Fitting a nanobody to a helix and strand of a thioredoxin-like protein

A surface rich in lysine and glutamate poses a chemical problem: its charged groups are well solvated, and a binder must repay the cost of displacing their water. The site considered here, on a thioredoxin-like fold domain-containing protein from the Parcubacteria group, spanned a helix, a loop and a strand, with a few nonpolar side chains among the charges. All structures and outcomes below were computed rather than measured.

Target sequence: MAVVLQEISVPGCVDCARFKKLWVEKLSKEFSDAQFEEISAIEPEGQELVARHGIMASPGIVINGELFSVGPVNEKALREKLKRSSNNE

Starting nanobody sequence: QVKLQESGGGLVQPGESLTLSCAVSVRDVYYYRLGWYRQAPGKQREMVASIIANGDADYLDSVKGRFTVSRDNTKNTVKLQMNSLKPEDTAIYYCNADNLLRRGREDYWGQGTQVTVSS

Residues were numbered sequentially along each chain, without an antibody numbering scheme. Each mutant was built from and compared with the reference, meaning the best design up to that point.

The first mutant was I52R+L100M. In the nanobody, I52 of CDR2 lay against target E25, while L100 of CDR3 covered target V24 and hydrogen-bonded through its backbone to target W23. The mutant was predicted to be a weaker binder than the reference. It could not be placed reliably on the target, and the effects of the two substitutions could not be separated.

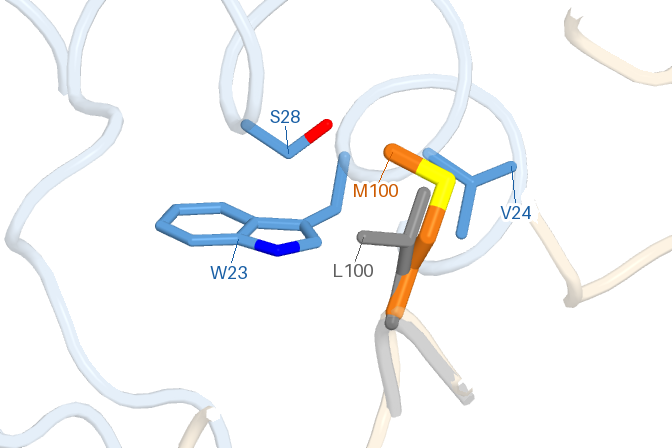
L100M beside target W23, V24 and S28, with the old side chain gray, the new one orange and target residues blue. In every panel, a dashed line is a polar contact in that particular model; the description keeps to bonds found in a majority of the models.

In Y30R+A57Q, the original CDR1 tyrosine had rested on target K21, V24 and E25 and hydrogen-bonded to E25, while the CDR2 alanine only grazed target K29. The prediction put this mutant on par with the reference, which was kept. The nanobody bound in another orientation, with R30 forming a salt bridge to target D15 and Q57 making no lasting contact. The tie therefore said little about how arginine would suit the original site.

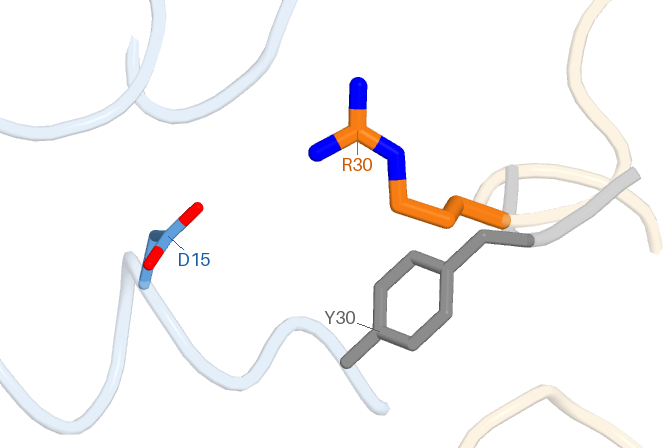
Y30R near target D15, with the old binder laid onto the new pose.

V29I+D98E added a methylene group to one residue in CDR1 and another in CDR3, neither in steady contact with the target. Introducing the pair tightened predicted binding, and this mutant became the reference. Neither I29 nor E98 engaged the target. An effect on loop conformation was possible, but their contacts did not explain the gain, and neither could be credited alone.

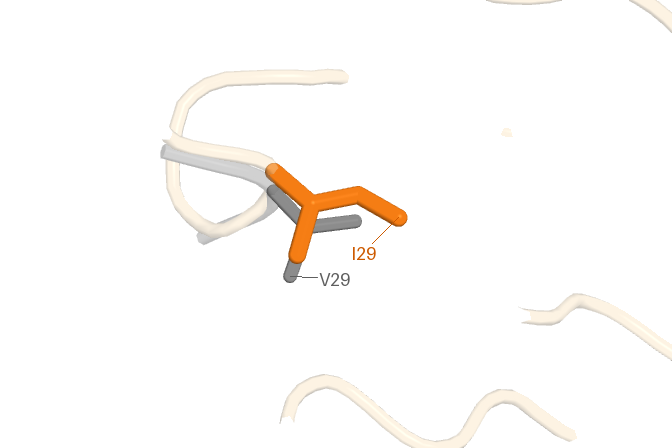
V29I, with no target residue close enough to be drawn.

D56S altered a CDR2 aspartate that only brushed target K29. In a word, the computed effect was neutral, and the substitution was not retained. S56 hydrogen-bonded to K29, perhaps making up for the loss of a loose charge attraction.

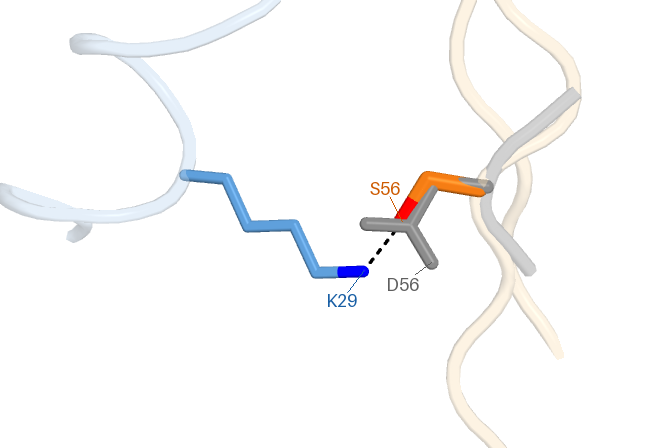
D56S beside target K29.

R103V replaced a well-connected CDR3 residue. The arginine hydrogen-bonded to the target backbone at S28, F31, S32 and A34, lay against S28 and S32, and paired its own backbone with that of target F36. This variant was predicted to bind far less tightly than the reference. The nanobody adopted a different pose, with V103 against target I42. A short, nonpolar side chain presumably could neither reach across the target loop nor donate hydrogen bonds to it.

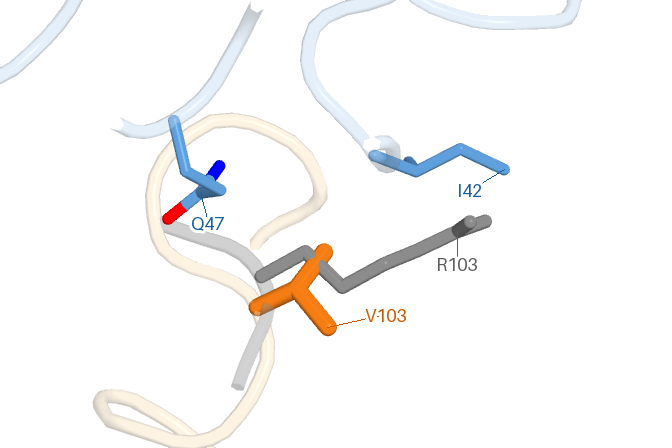
R103V with target I42 and Q47, the old binder laid onto the new pose.

R103Y put an aromatic ring in place of the same loop-binding arginine. The mutant was a comparable binder in the prediction, and the reference stood. Y103 gave up the hydrogen bonds to the loop but kept the backbone pairing with target F36 and leaned on target Q35, while nanobody L101 gained contact with target V24. Packing by a large side chain could apparently compensate for the polar network.

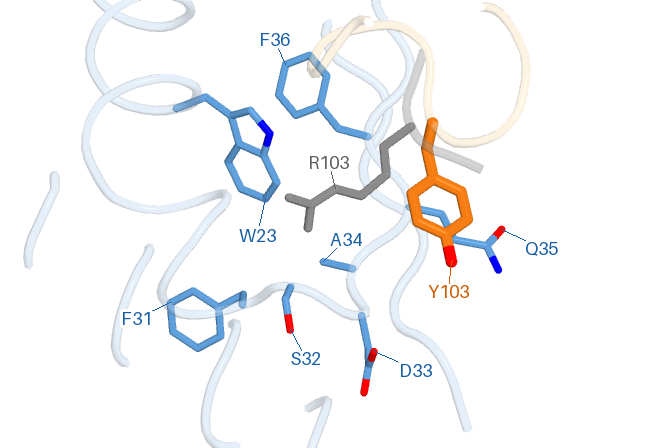
R103Y beside target W23 and residues F31 through F36.

Y30N+R105T shortened two side chains. Y30 had contacted target K21 and hydrogen-bonded to E25, and R105 of CDR3 had lain against target E37 in a salt bridge. The model made this a much poorer binder than the reference. The pose shifted, N30 scarcely reached target V24, and T105 had no stable partner. Nanobody L101 also lost its hold on target E38, and nanobody R102 its salt bridge to E37. Lost reach at either position could have loosened the interface.

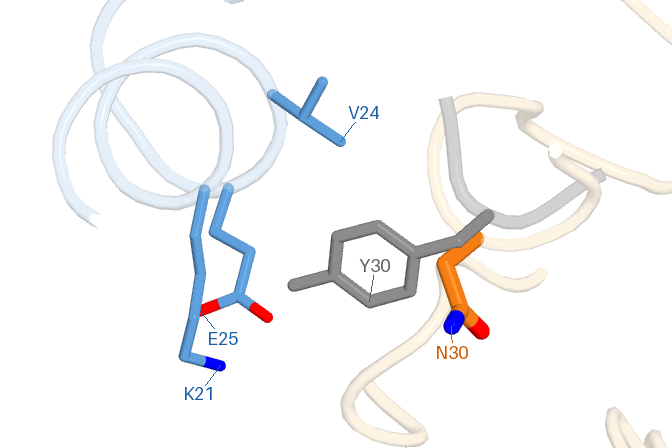
Y30N beside target K21, V24 and E25.

L100W enlarged the leucine that sat on target V24 and S28 and bonded through its backbone to W23. Introducing it made predicted binding much looser, and no dependable pose emerged. The indole was probably unable to fit against the helix as leucine had.

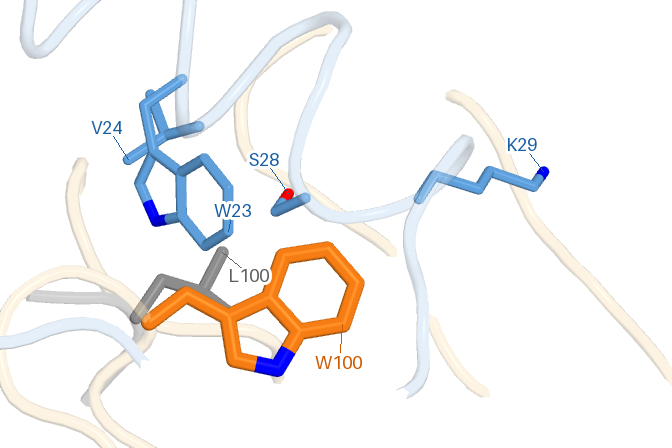
L100W laid onto the earlier design's pose, beside target W23, V24, S28 and K29.

L101I moved a branch point in the neighboring leucine, which packed against target K20, F36 and E38 and shared a backbone hydrogen bond with E38. The computed verdict was far worse. Of those contacts, I101 kept only F36. Nanobody R103 left target S28 and picked up V4 and E37, displacing or replacing the salt bridge from R102, and nanobody G104 gained a backbone hydrogen bond to target Q35. Even an isomer thus rearranged CDR3, suggesting that shape mattered here beyond hydrophobicity.

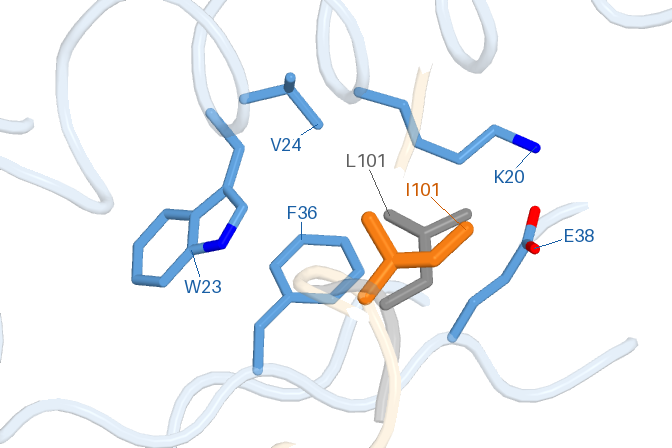
L101I among target K20, W23, V24, F36 and E38.

L101Y offered a ring to the same site between target K20, F36 and E38. This variant was expected to bind far less tightly than the reference, and its placement was uncertain. Together with the isoleucine result, this pointed to a space closely matched to leucine.

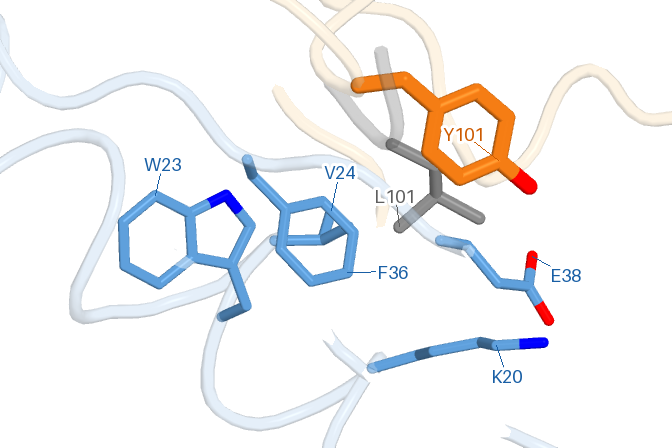
L101Y among target K20, W23, V24, F36 and E38.

D58E lengthened the CDR2 aspartate that formed a salt bridge with target K29. The mutant was a much weaker predicted binder. The salt bridge survived, but nanobody L100 lost target S28, and L101 lost target E38 while gaining V24. Holding the ion pair with a longer side chain may have nudged CDR3 out of position.

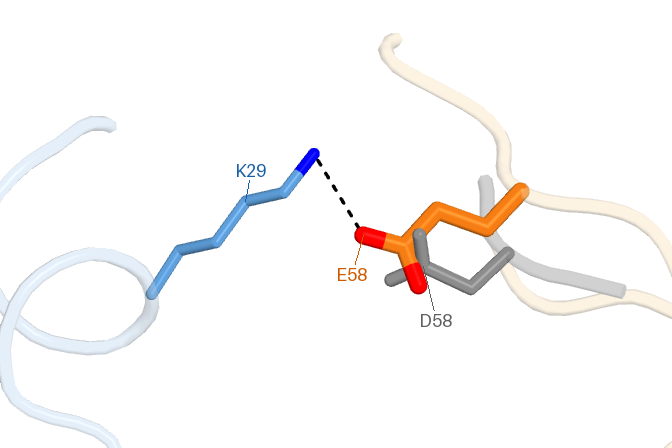
D58E beside target K29.

R105L removed the charge from the arginine that both packed against target E37 and formed a salt bridge with it. The prediction favored this mutant over the reference, and it took over that role. L105 kept the packing without the ion pair. With nanobody R102 also available to pair with E37, the charge may have been redundant, and leucine could cover the glutamate's methylene groups with less flexibility to lose.

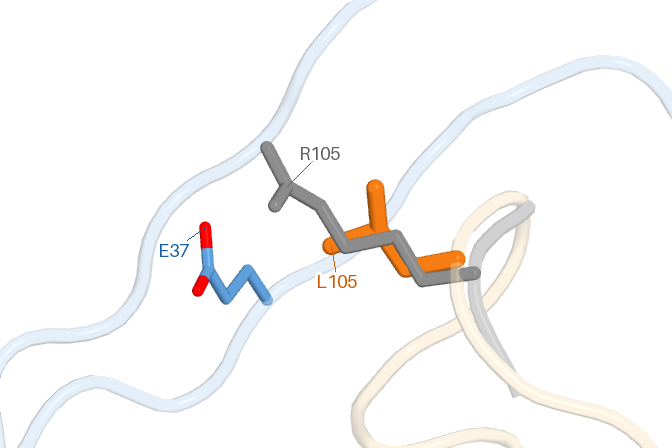
R105L beside target E37.

D107E extended a CDR3 aspartate that had no steady contact with the target. Introducing it gave tighter modelled binding, and it was carried into the new reference. E107 made no lasting contact either, so the interface offered no direct explanation.

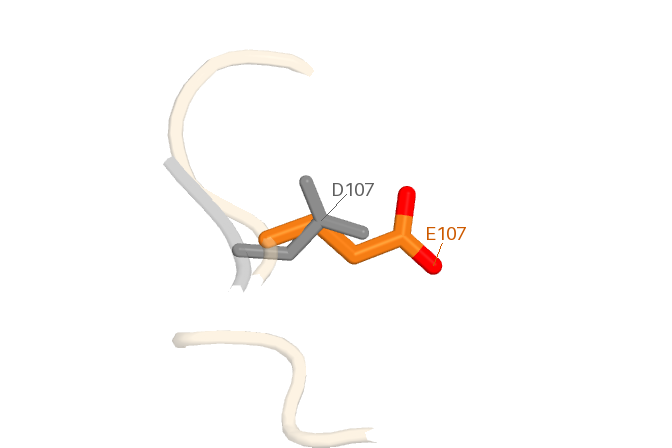
D107E, with no target residue within drawing range.

Y31N exchanged the CDR1 ring lying on target V24 for a small amide. In short, the predicted outcome was far worse. The nanobody moved to another pose, where N31 hydrogen-bonded to target S58. Nonpolar cover over V24 probably helped to hold the original orientation.

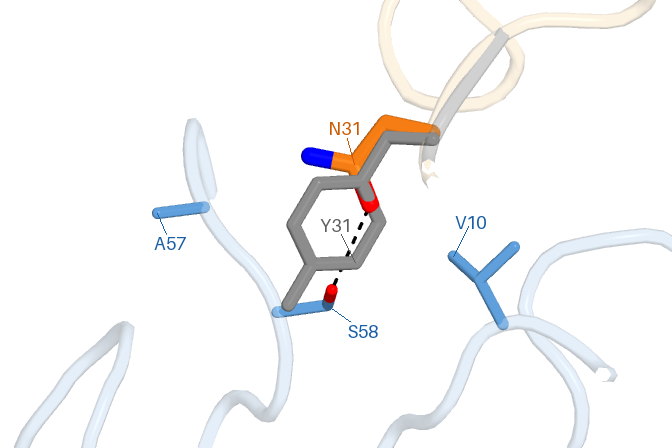
Y31N near target V10, A57 and S58, with the old binder laid onto the new pose.

L100R placed a charge at the leucine contacting target W23, V24 and S28. The variant was computed to bind far less tightly than the reference and yielded no trustworthy pose. Every mutant replacing L100 had now behaved this way, although methionine was never tested alone. A compact, nonpolar side chain seemed the best match for this face of the helix.

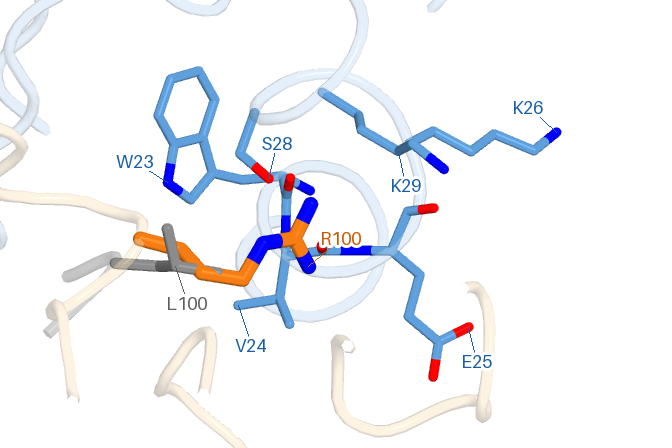
L100R laid onto the earlier design's pose, beside target W23, V24, E25, K26, S28 and K29.

R103N substituted a short polar residue for the arginine that bonded to the target backbone from S28 to A34 and contacted F36. This mutant was a much weaker binder by prediction. N103 retained the hydrogen bond to A34 and the contacts with F36, and nanobody L105 gained target Q35, but the links to S28, F31 and S32 were gone. Since tyrosine had been tolerated and valine had not, size and reach appeared more important than polarity alone.

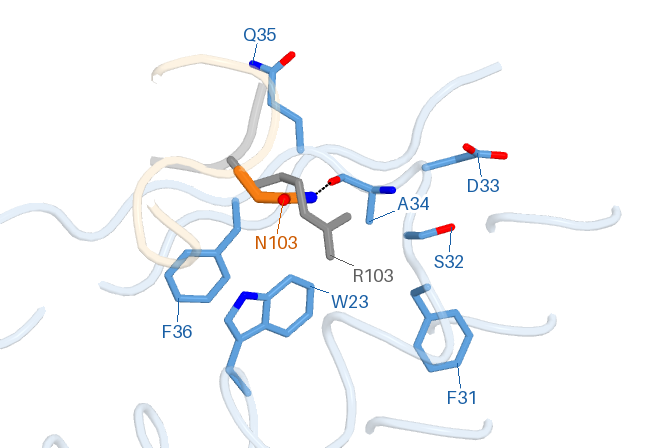
R103N beside target W23 and residues F31 through F36.

Y30K+D56G replaced the tyrosine that rested on target V24 and hydrogen-bonded to E25, along with the aspartate at the fringe of target K29. The mutant was modelled as a much poorer binder than the reference. The pose changed, and neither new residue held a target contact. Loss of the ring or added backbone flexibility from glycine could have been responsible.

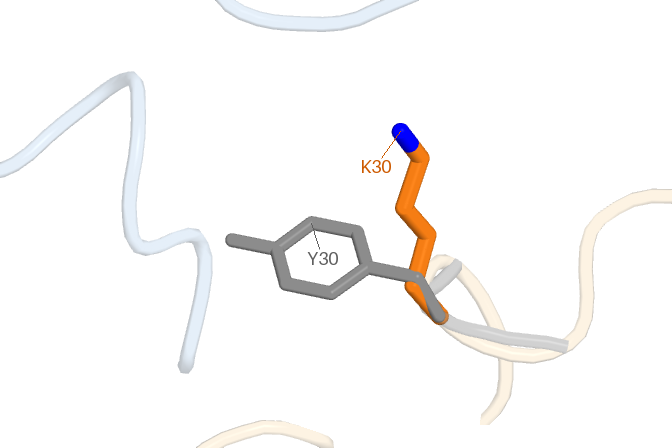
Y30K, with the old binder laid onto the new pose and no target residue near enough to draw.

The best design overall carried V29I+D98E+R105L+D107E. It was predicted to bind far better than the starting nanobody, with a confidently modelled interface, although only L105 among its new residues touched the target steadily.

Final sequence: QVKLQESGGGLVQPGESLTLSCAVSVRDIYYYRLGWYRQAPGKQREMVASIIANGDADYLDSVKGRFTVSRDNTKNTVKLQMNSLKPEDTAIYYCNAENLLRRGLEEYWGQGTQVTVSS

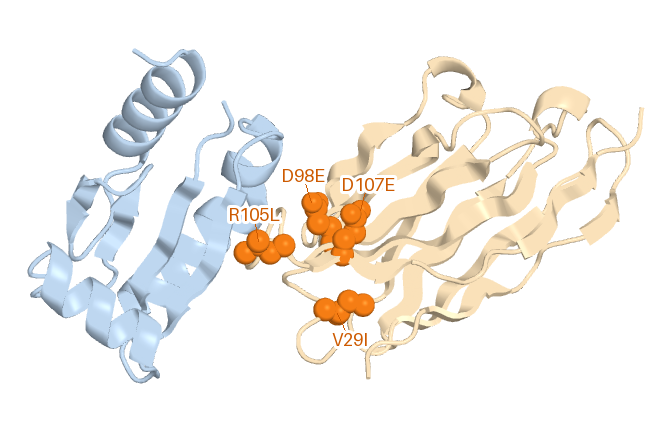
The final complex, with the target pale blue, the binder pale orange and side chains that differ from the start as orange spheres.

The predictions favored a binder that gripped both helix and strand through CDR3. Leucine was preferred at nanobody position 100, over target V24 and S28, and at 101, against target K20, F36 and E38. Position 103 needed a large side chain, either arginine to bond with the loop backbone or tyrosine to pack on target Q35. Target E37 was best served by a salt bridge from R102 and nonpolar contact from L105. On the helix, the favored arrangement had Y30 and Y31 covering target V24, Y30 and I52 meeting target E25, and aspartate at 58 pairing with target K29. The changes to avoid were bulk or charge at 100, rings or beta branching at 101, small residues at 31 or 103, and a longer acid at 58.